Interviewer: The target is a lysozyme inhibitor LprI-like N-terminal domain-containing protein, and the binder is a nanobody, numbered sequentially along its chain.

Target sequence: MHHQPWIFGLAVTLLLGVGGGSSAARAAPLDCSHIELSEQVDRCAQQDKERADNALNQSYQALLERVHNLYPRSLLQEQEYLGKLKNAQRAWIKYRDSTCVLEAFEVAPGKPAHVTLINRCVTRLSNERSRYLEQLLPQ

Starting nanobody: DVQLVESGGGLVQPGGSLRLSCAASESIVSTSSMAWYRQGPGEQRELVAVIYRSGSTLYADSVKGRFTISRDNAKNMVYLLMSNLRPEDTAVYYCNRYQADPWGQGTQVTVSS

Modelled complex:
């Protein structure tokens, strides 16, 4: 049984700020084109990662449809292409995730900056992958 | 994380019908091509049906004319209506995004001869 007076967190009464010393946290609208607060850097990195993940899915799904349209008379050719594509995507996901863990090495896990480094790396690599997938096969 | 829960399997007589359901987390059904697969005893998992984002469908030859894949984007659900079932349709049926990982638990369909 371990102690931990601060691990479970103290019950903190949130006081609404009044006056010039307002340090009470208020939920600011997230506007990533105009960052005013340091915690918005981390929230915006998360949002960018979510956008890049969505874009990657869209590129992959569009490619599945292009393959289907290109080989309408040959299910075998479609399945062969898609098998290779699936294997390539699995390998790329392992590459991306391992690379992003490596890039965040210098910041301790559990720090917000560690997660932000991961999210920025994932965003960059996923957007590059999306562009690559979009270039496969004619549209 | 994407989660997929298959249901609607059971024991059915040859010639019978079942409707399988797939509940997916979040809105992946509207943004992805979706598929049903099956794995019979001692067999490899095989594709059964695909529904593309366009609404186009693809069926394995063994199920054409007997099975119908559909989806409800508003409910984030995918369905497989199976008709005229045969003993060789006995398998665990899986729903997933087409050409993606990971896999759910599946739902058992048993067609007793």
């Amino acid at each position: 049984m371990h102690h931990q007076p601060w691990i479970f967190g103290l019950a903190v009464t949130l006081l609404l700020g009044v006056g010039g010393g307002s340090s009470a946290a208020r939920a600011a609208p997230l506007d990533c084109s105009h960052i005013e607060l340091s915690e918005q850097v981390d929230r915006c990195a998360q949002q960018d990662k979510e956008r890049a993940d969505n874009a990657l899915n869209q590129s992959y799904q569009a490619l599945l449809e292009r393959v289907h349209n290109l080989y309408p008379r040959s299910l075998l050719q479609e399945q062969e292409y898609l098998g290779k594509l699936k294997n390539a995507q699995r390998a790329w996901i392992k590459y991306r995730d391992s690379t992003c863990v490596l890039e965040a090495f210098e910041v301790a896990p559990g720090k917000p900056a560690h997660v932000t480094l991961i999210n920025r790396c994932v965003t960059r690599l996923s957007n590059e992958r999306s562009r690559y997938l979009e270039q496969l096969l004619p549209q | 994380d994407v989660q997929l829960v298959e249901s609607g399997g059971g024991l059915v007589q040859p010639g019978g019908s079942l409707r399988l359901s797939c509940a997916a987390s979040e809105s992946i059904v509207s943004t992805s091509s979706m598929a049903w697969y099956r794995q019979g005893p001692g067999e490899q998992r095989e594709l059964v049906a695909v529904i593309y984002r366009s609404g186009s469908t693809l069926y394995a030859d063994s199920v054409k004319g007997r099975f119908t894949i559909s989806r409800d984007n508003a409910k984030n659900m995918v369905y497989l209506l199976m008709s005229n079932l045969r003993p060789e349709d006995t398998a665990v049926y899986y729903c997933n995004r087409y050409q993606a990982d990971p896999w759910g638990q599946g739902t058992q369909v048993t067609v007793s001869s």

How does the starting design sit?

Designer: Every structure and binding outcome here is a prediction from modelling, not a measurement. The nanobody lies against a helical surface. In CDR1, T31 hydrogen-bonds to target N57, while S32 and S33 meet Q61. In CDR2, Y52 contacts target E65, H68 and E78, R53 reaches Q61 and E65, and L58 rests on L75. In CDR3, Y98 and Q99 cover target L64 and L82, and D101 pairs with K86 and R90.

Interviewer: What does T to R at position 31 do? The threonine has a backbone hydrogen bond to target N57.

Designer: Predicted binding is about the same. The arginine only grazes target N54, N57 and Q61, so its extra length seems to add little. The starting design remains the parent, the one each substitution builds on and is compared with.

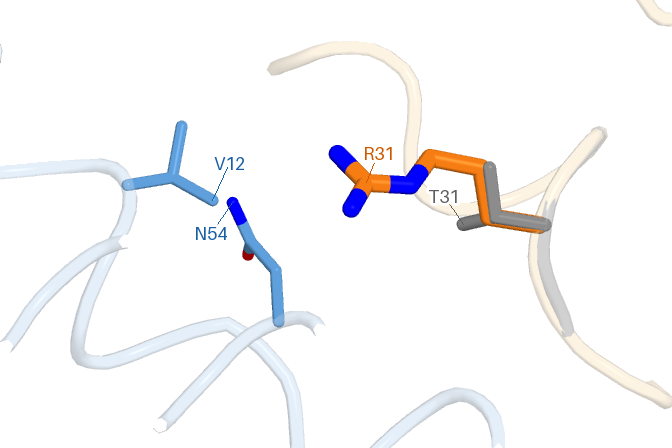
T to R at position 31 near target V12 and N54, with the old side chain gray, the new one orange and target residues blue. These views use one predicted model apiece and draw its polar contacts as dashes; the text counts only contacts that most of the models share.

Interviewer: What about S to N at position 54 with Q to K at position 99? S54 brushes target E65, while Q99 packs against Y60, L64 and L82 and has a backbone hydrogen bond to Y60.

Designer: This design ranks far worse, with no reliable pose, and is dropped. Lysine may be unwelcome among those hydrophobic residues, but the two substitutions cannot be judged separately.

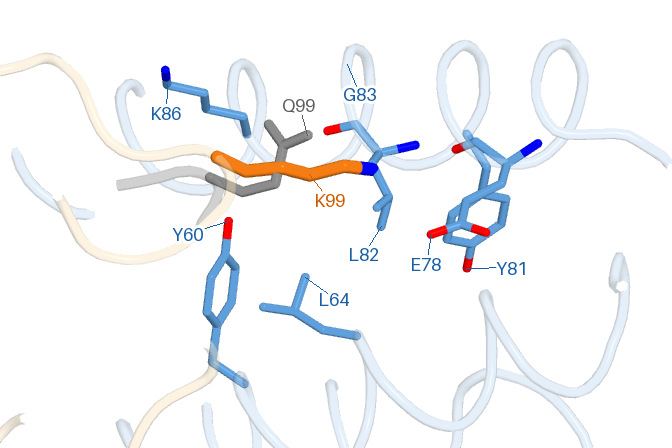
Q to K at position 99, overlaid on the parent's pose near target Y60, L64, L82 and K86.

Interviewer: And S to H at position 33 with L to Q at position 58? S33 hydrogen-bonds to target Q61, and L58 lies against L75.

Designer: Computed binding goes down, so the parent stays. H33 still bonds to target Q61 and also presses against L64 and E65. Q58 meets H68 and L75 and bonds to the backbone of P72, while the binder's framework L47 reaches L75. These added contacts do not explain the decline, and either substitution could be responsible.

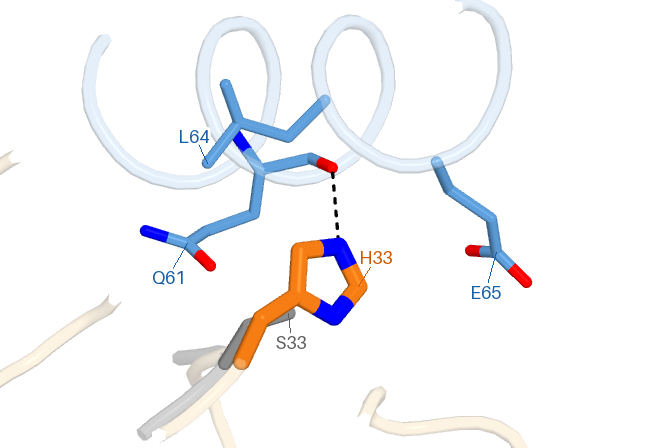
S to H at position 33, with target Q61, L64 and E65.

Interviewer: How does Q to M at position 99 fare? That glutamine sits against target Y60, L64 and L82.

Designer: It is predicted to bind better and becomes the parent. Methionine keeps the backbone bond to Y60 and the packing on L64 and L82, though it no longer packs on Y60. A flexible, nonpolar side chain probably suits those leucines better than a polar amide.

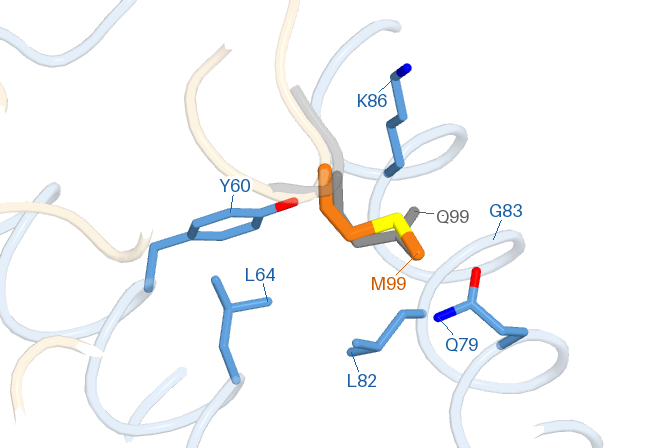
Q to M at position 99, with target Y60, L64 and L82.

Interviewer: Take S to Q at position 32 with Y to K at position 52. In this parent, S32 skims target N57 and Q61, while Y52 packs against H68 and hydrogen-bonds to H68 and E78.

Designer: Predicted binding is far weaker, and no trustworthy pose emerges. Losing the tyrosine's ring and hydroxyl is a plausible cause, although Q32 may contribute. Neither is kept.

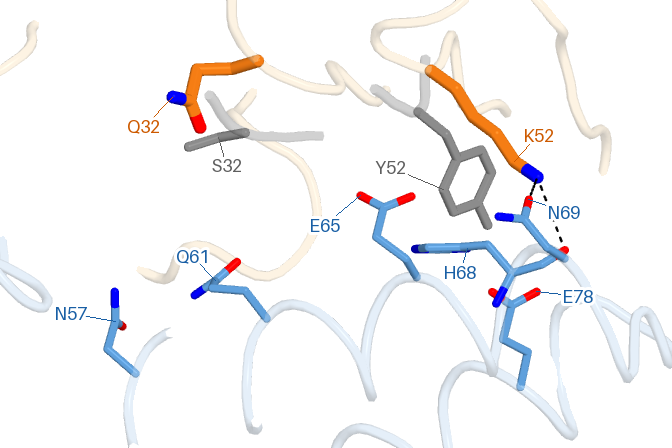
Y to K at position 52 and S to Q at position 32, with target N57, Q61, H68 and E78.

Interviewer: What happens with M to R at position 99? The methionine contacts target Y60, L64 and L82.

Designer: The design ranks far worse and has no dependable pose, so M99 stays. This substitution stands alone, which suggests that a bulky positive charge fits poorly beside the target's leucines and K86.

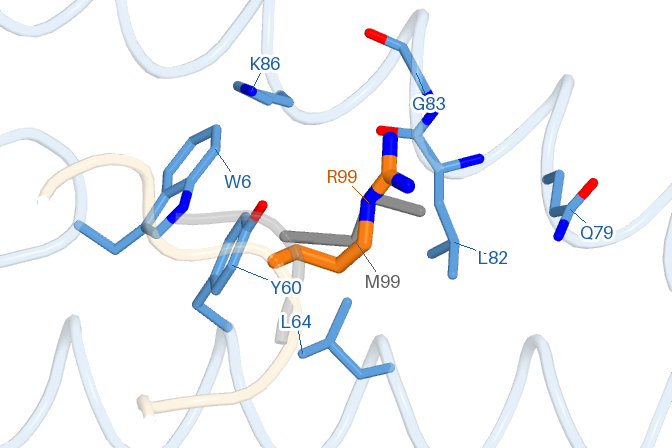
M to R at position 99, with target Y60, L64, L82 and K86.

Interviewer: And I to N at position 28, a CDR1 residue with no lasting target contact?

Designer: Computed binding holds about level, and the parent stands. The pose shifts and the binder's Y52 settles against target E65, but N28 finds no steady partner.

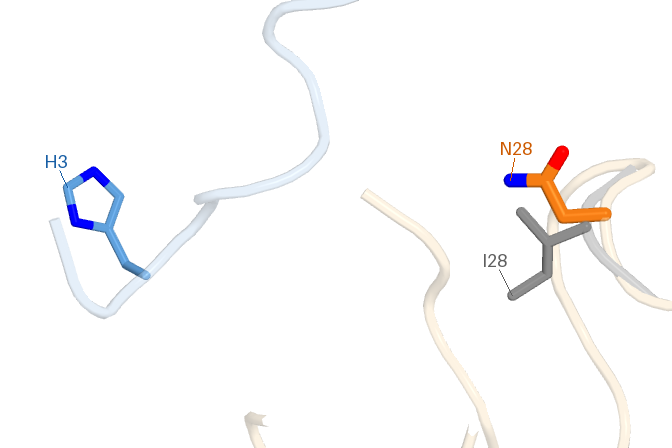
I to N at position 28, with target H3.

Interviewer: Nearby, E26 also lacks a stable contact. What does E to D at position 26 change?

Designer: It ranks about the same and is not carried forward. The shorter acid stays out of the interface too, although the binder's R53 gains packing against target E65.

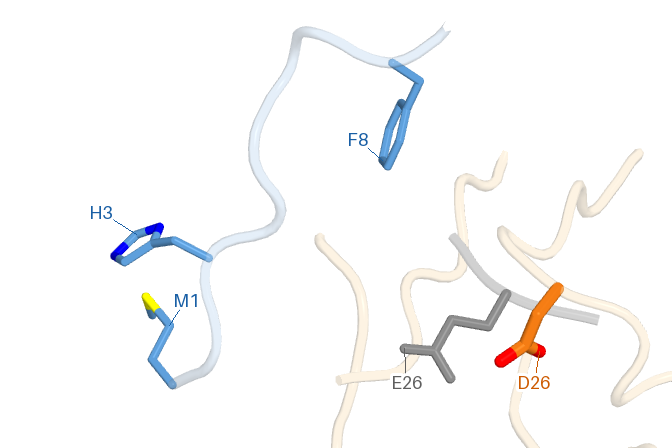
E to D at position 26, with target M1, H3 and F8.

Interviewer: And E to G at position 26, removing that side chain altogether?

Designer: Predicted binding hardly moves, and E26 is retained. Glycine makes no steady contact either, so neither length nor charge appears important here.

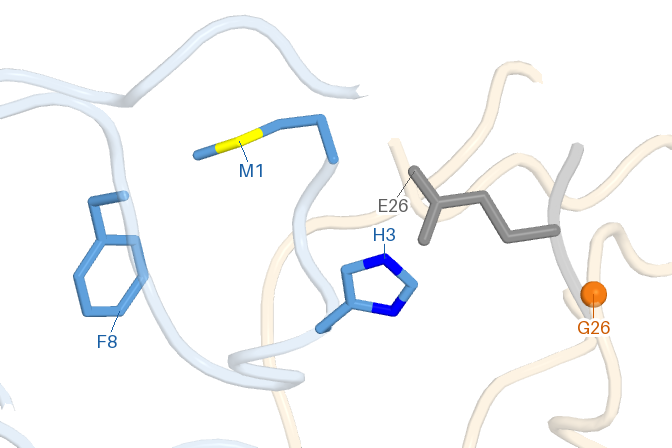
E to G at position 26, with target M1, H3 and F8.

Interviewer: What about R to L at position 53? The arginine hydrogen-bonds to target Q58, packs against Q61 and forms a salt bridge with E65.

Designer: This is expected to be a stronger binder, and it becomes the parent. Leucine keeps only the Q61 packing, but the pose shifts. The binder's Y52 now lies against target E65, and S54 hydrogen-bonds to it. M99 trades its Y60 bond and L64 packing for contact with K86. The smaller side chain may let CDR2 seat better, and an exposed salt bridge often contributes little because water competes for the charges.

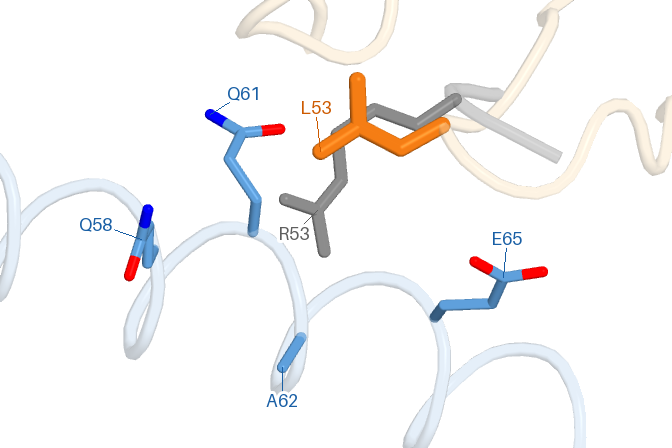
R to L at position 53, with target Q58, Q61 and E65.

Interviewer: D101 forms salt bridges with target K86 and R90. How does D to Y at position 101 compare?

Designer: It is predicted to bind about as well, so the parent is unchanged. The ring packs against R90, and in a shifted pose M99 regains target L64. That packing might offset the lost charge pairing, or the pairing may matter little.

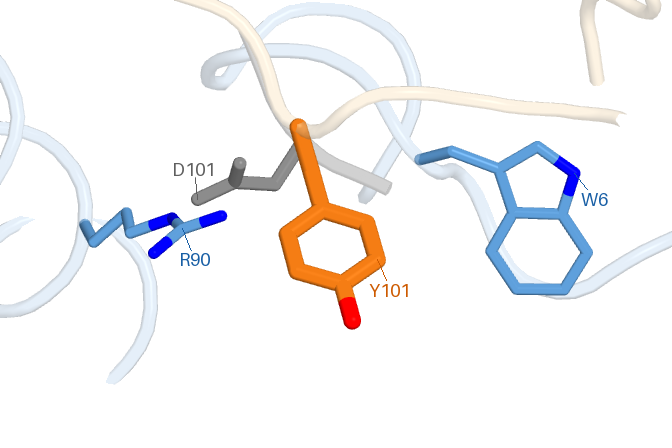
D to Y at position 101, with target W6 and R90.

Interviewer: And S to I at position 27, where the serine has no persistent contact?

Designer: The ranking is essentially unchanged, and S27 stays. Isoleucine does not engage the target either, so its hydrophobic surface presumably goes unused.

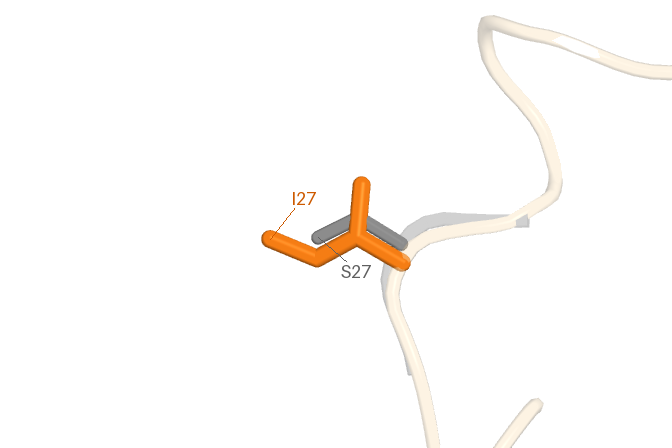
S to I at position 27, with no target residue close enough to draw.

Interviewer: What of D to N at position 101, neutralizing the partner of target K86 and R90?

Designer: Computed binding is again similar, and D101 remains. Asparagine has no steady contact, while the pose shifts and M99 gains a backbone hydrogen bond to K86. Together with the tyrosine result, this suggests that the charge at 101 is dispensable.

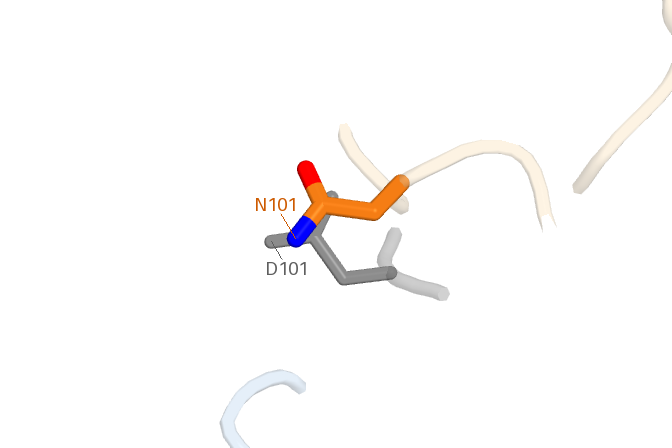
D to N at position 101, with no target residue close enough to draw.

Interviewer: Consider S to Y at position 32 with A to E at position 100. S32 lightly touches target Q61, and A100 just grazes K86.

Designer: Computed binding goes up, making this the parent. Y32 packs against target N57 and Q61, and E100 forms a salt bridge with R90 as D101 loses its pairings. Binder L47 reaches target L75, Y52 reaches L64, and M99 swaps packing on K86 for a backbone bond to it. The broad ring and the relocated charge could each help, but neither is isolated.

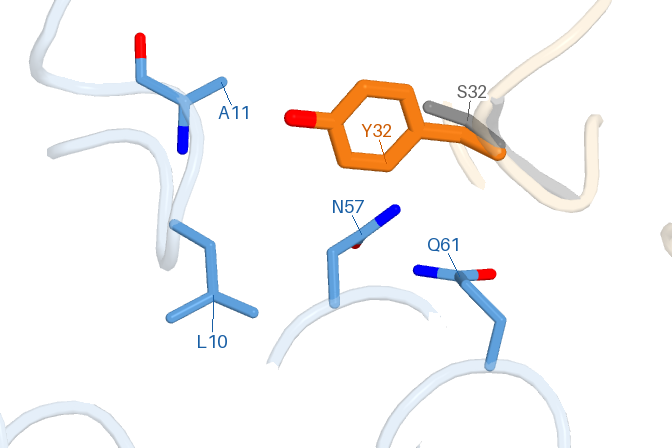
S to Y at position 32, with target L10, A11, N57 and Q61.

Interviewer: And R to Y at position 97 with M to D at position 99? R97 has no regular target contact, while M99 packs against L82 and has a backbone bond to K86.

Designer: It is predicted to bind far worse and is set aside. D99 keeps that bond and adds a salt bridge with K86, but gives up L82. The pose shifts, with binder Y97, Y32 and Y98 meeting target P5, I7 and L64, respectively, and Y98 losing its bond to Q79. Replacing nonpolar packing with a charge is a likely cost, though Y97 may share the blame.

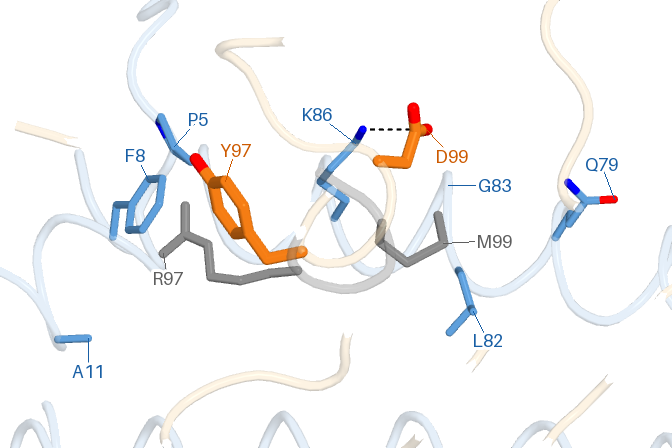
M to D at position 99 and R to Y at position 97, with target P5, Q79, L82 and K86.

Interviewer: Which design comes out best overall?

Designer: The one carrying Y32, L53, M99 and E100. It ranks far better than the start, and its interface is predicted with confidence.

Final nanobody: DVQLVESGGGLVQPGGSLRLSCAASESIVSTYSMAWYRQGPGEQRELVAVIYLSGSTLYADSVKGRFTISRDNAKNMVYLLMSNLRPEDTAVYYCNRYMEDPWGQGTQVTVSS

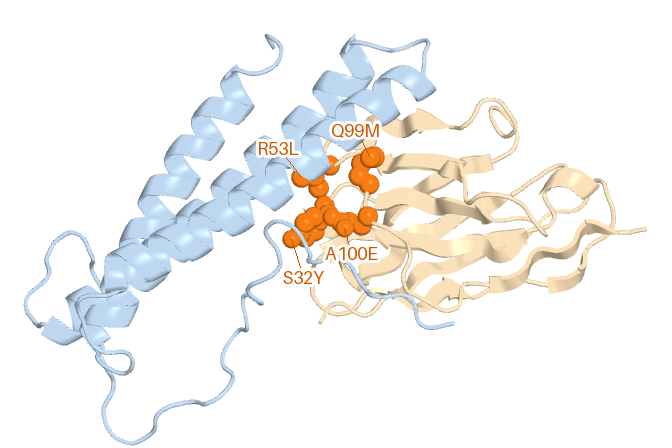
The final complex, with the target pale blue, the binder pale orange and side chains that differ from the start as orange spheres.

Interviewer: So what does this target want from a binder?

Designer: The predictions favor nonpolar and aromatic side chains against its helices, with hydrogen bonds around them. The clearest preferences are methionine at binder position 99, against target L82, and leucine at 53, against Q61. Binder Y52 spans target L64, E65, H68 and E78, while Y98 joins E78, Q79 and L82. Small polar residues at 31, 33, 54 and 56 bond to target N57, Q61 and E65, and leucines at 47 and 58 cover L75. Tyrosine at 32 and glutamate at 100 are favored as a pair.

The substitutions at 26 to 28, 31 and 101 make little predicted difference. The predictions argue against charge at 99, most directly arginine, and against combining Q32 with K52 or H33 with Q58. Additional contacts or salt bridges do not by themselves make a design rank better.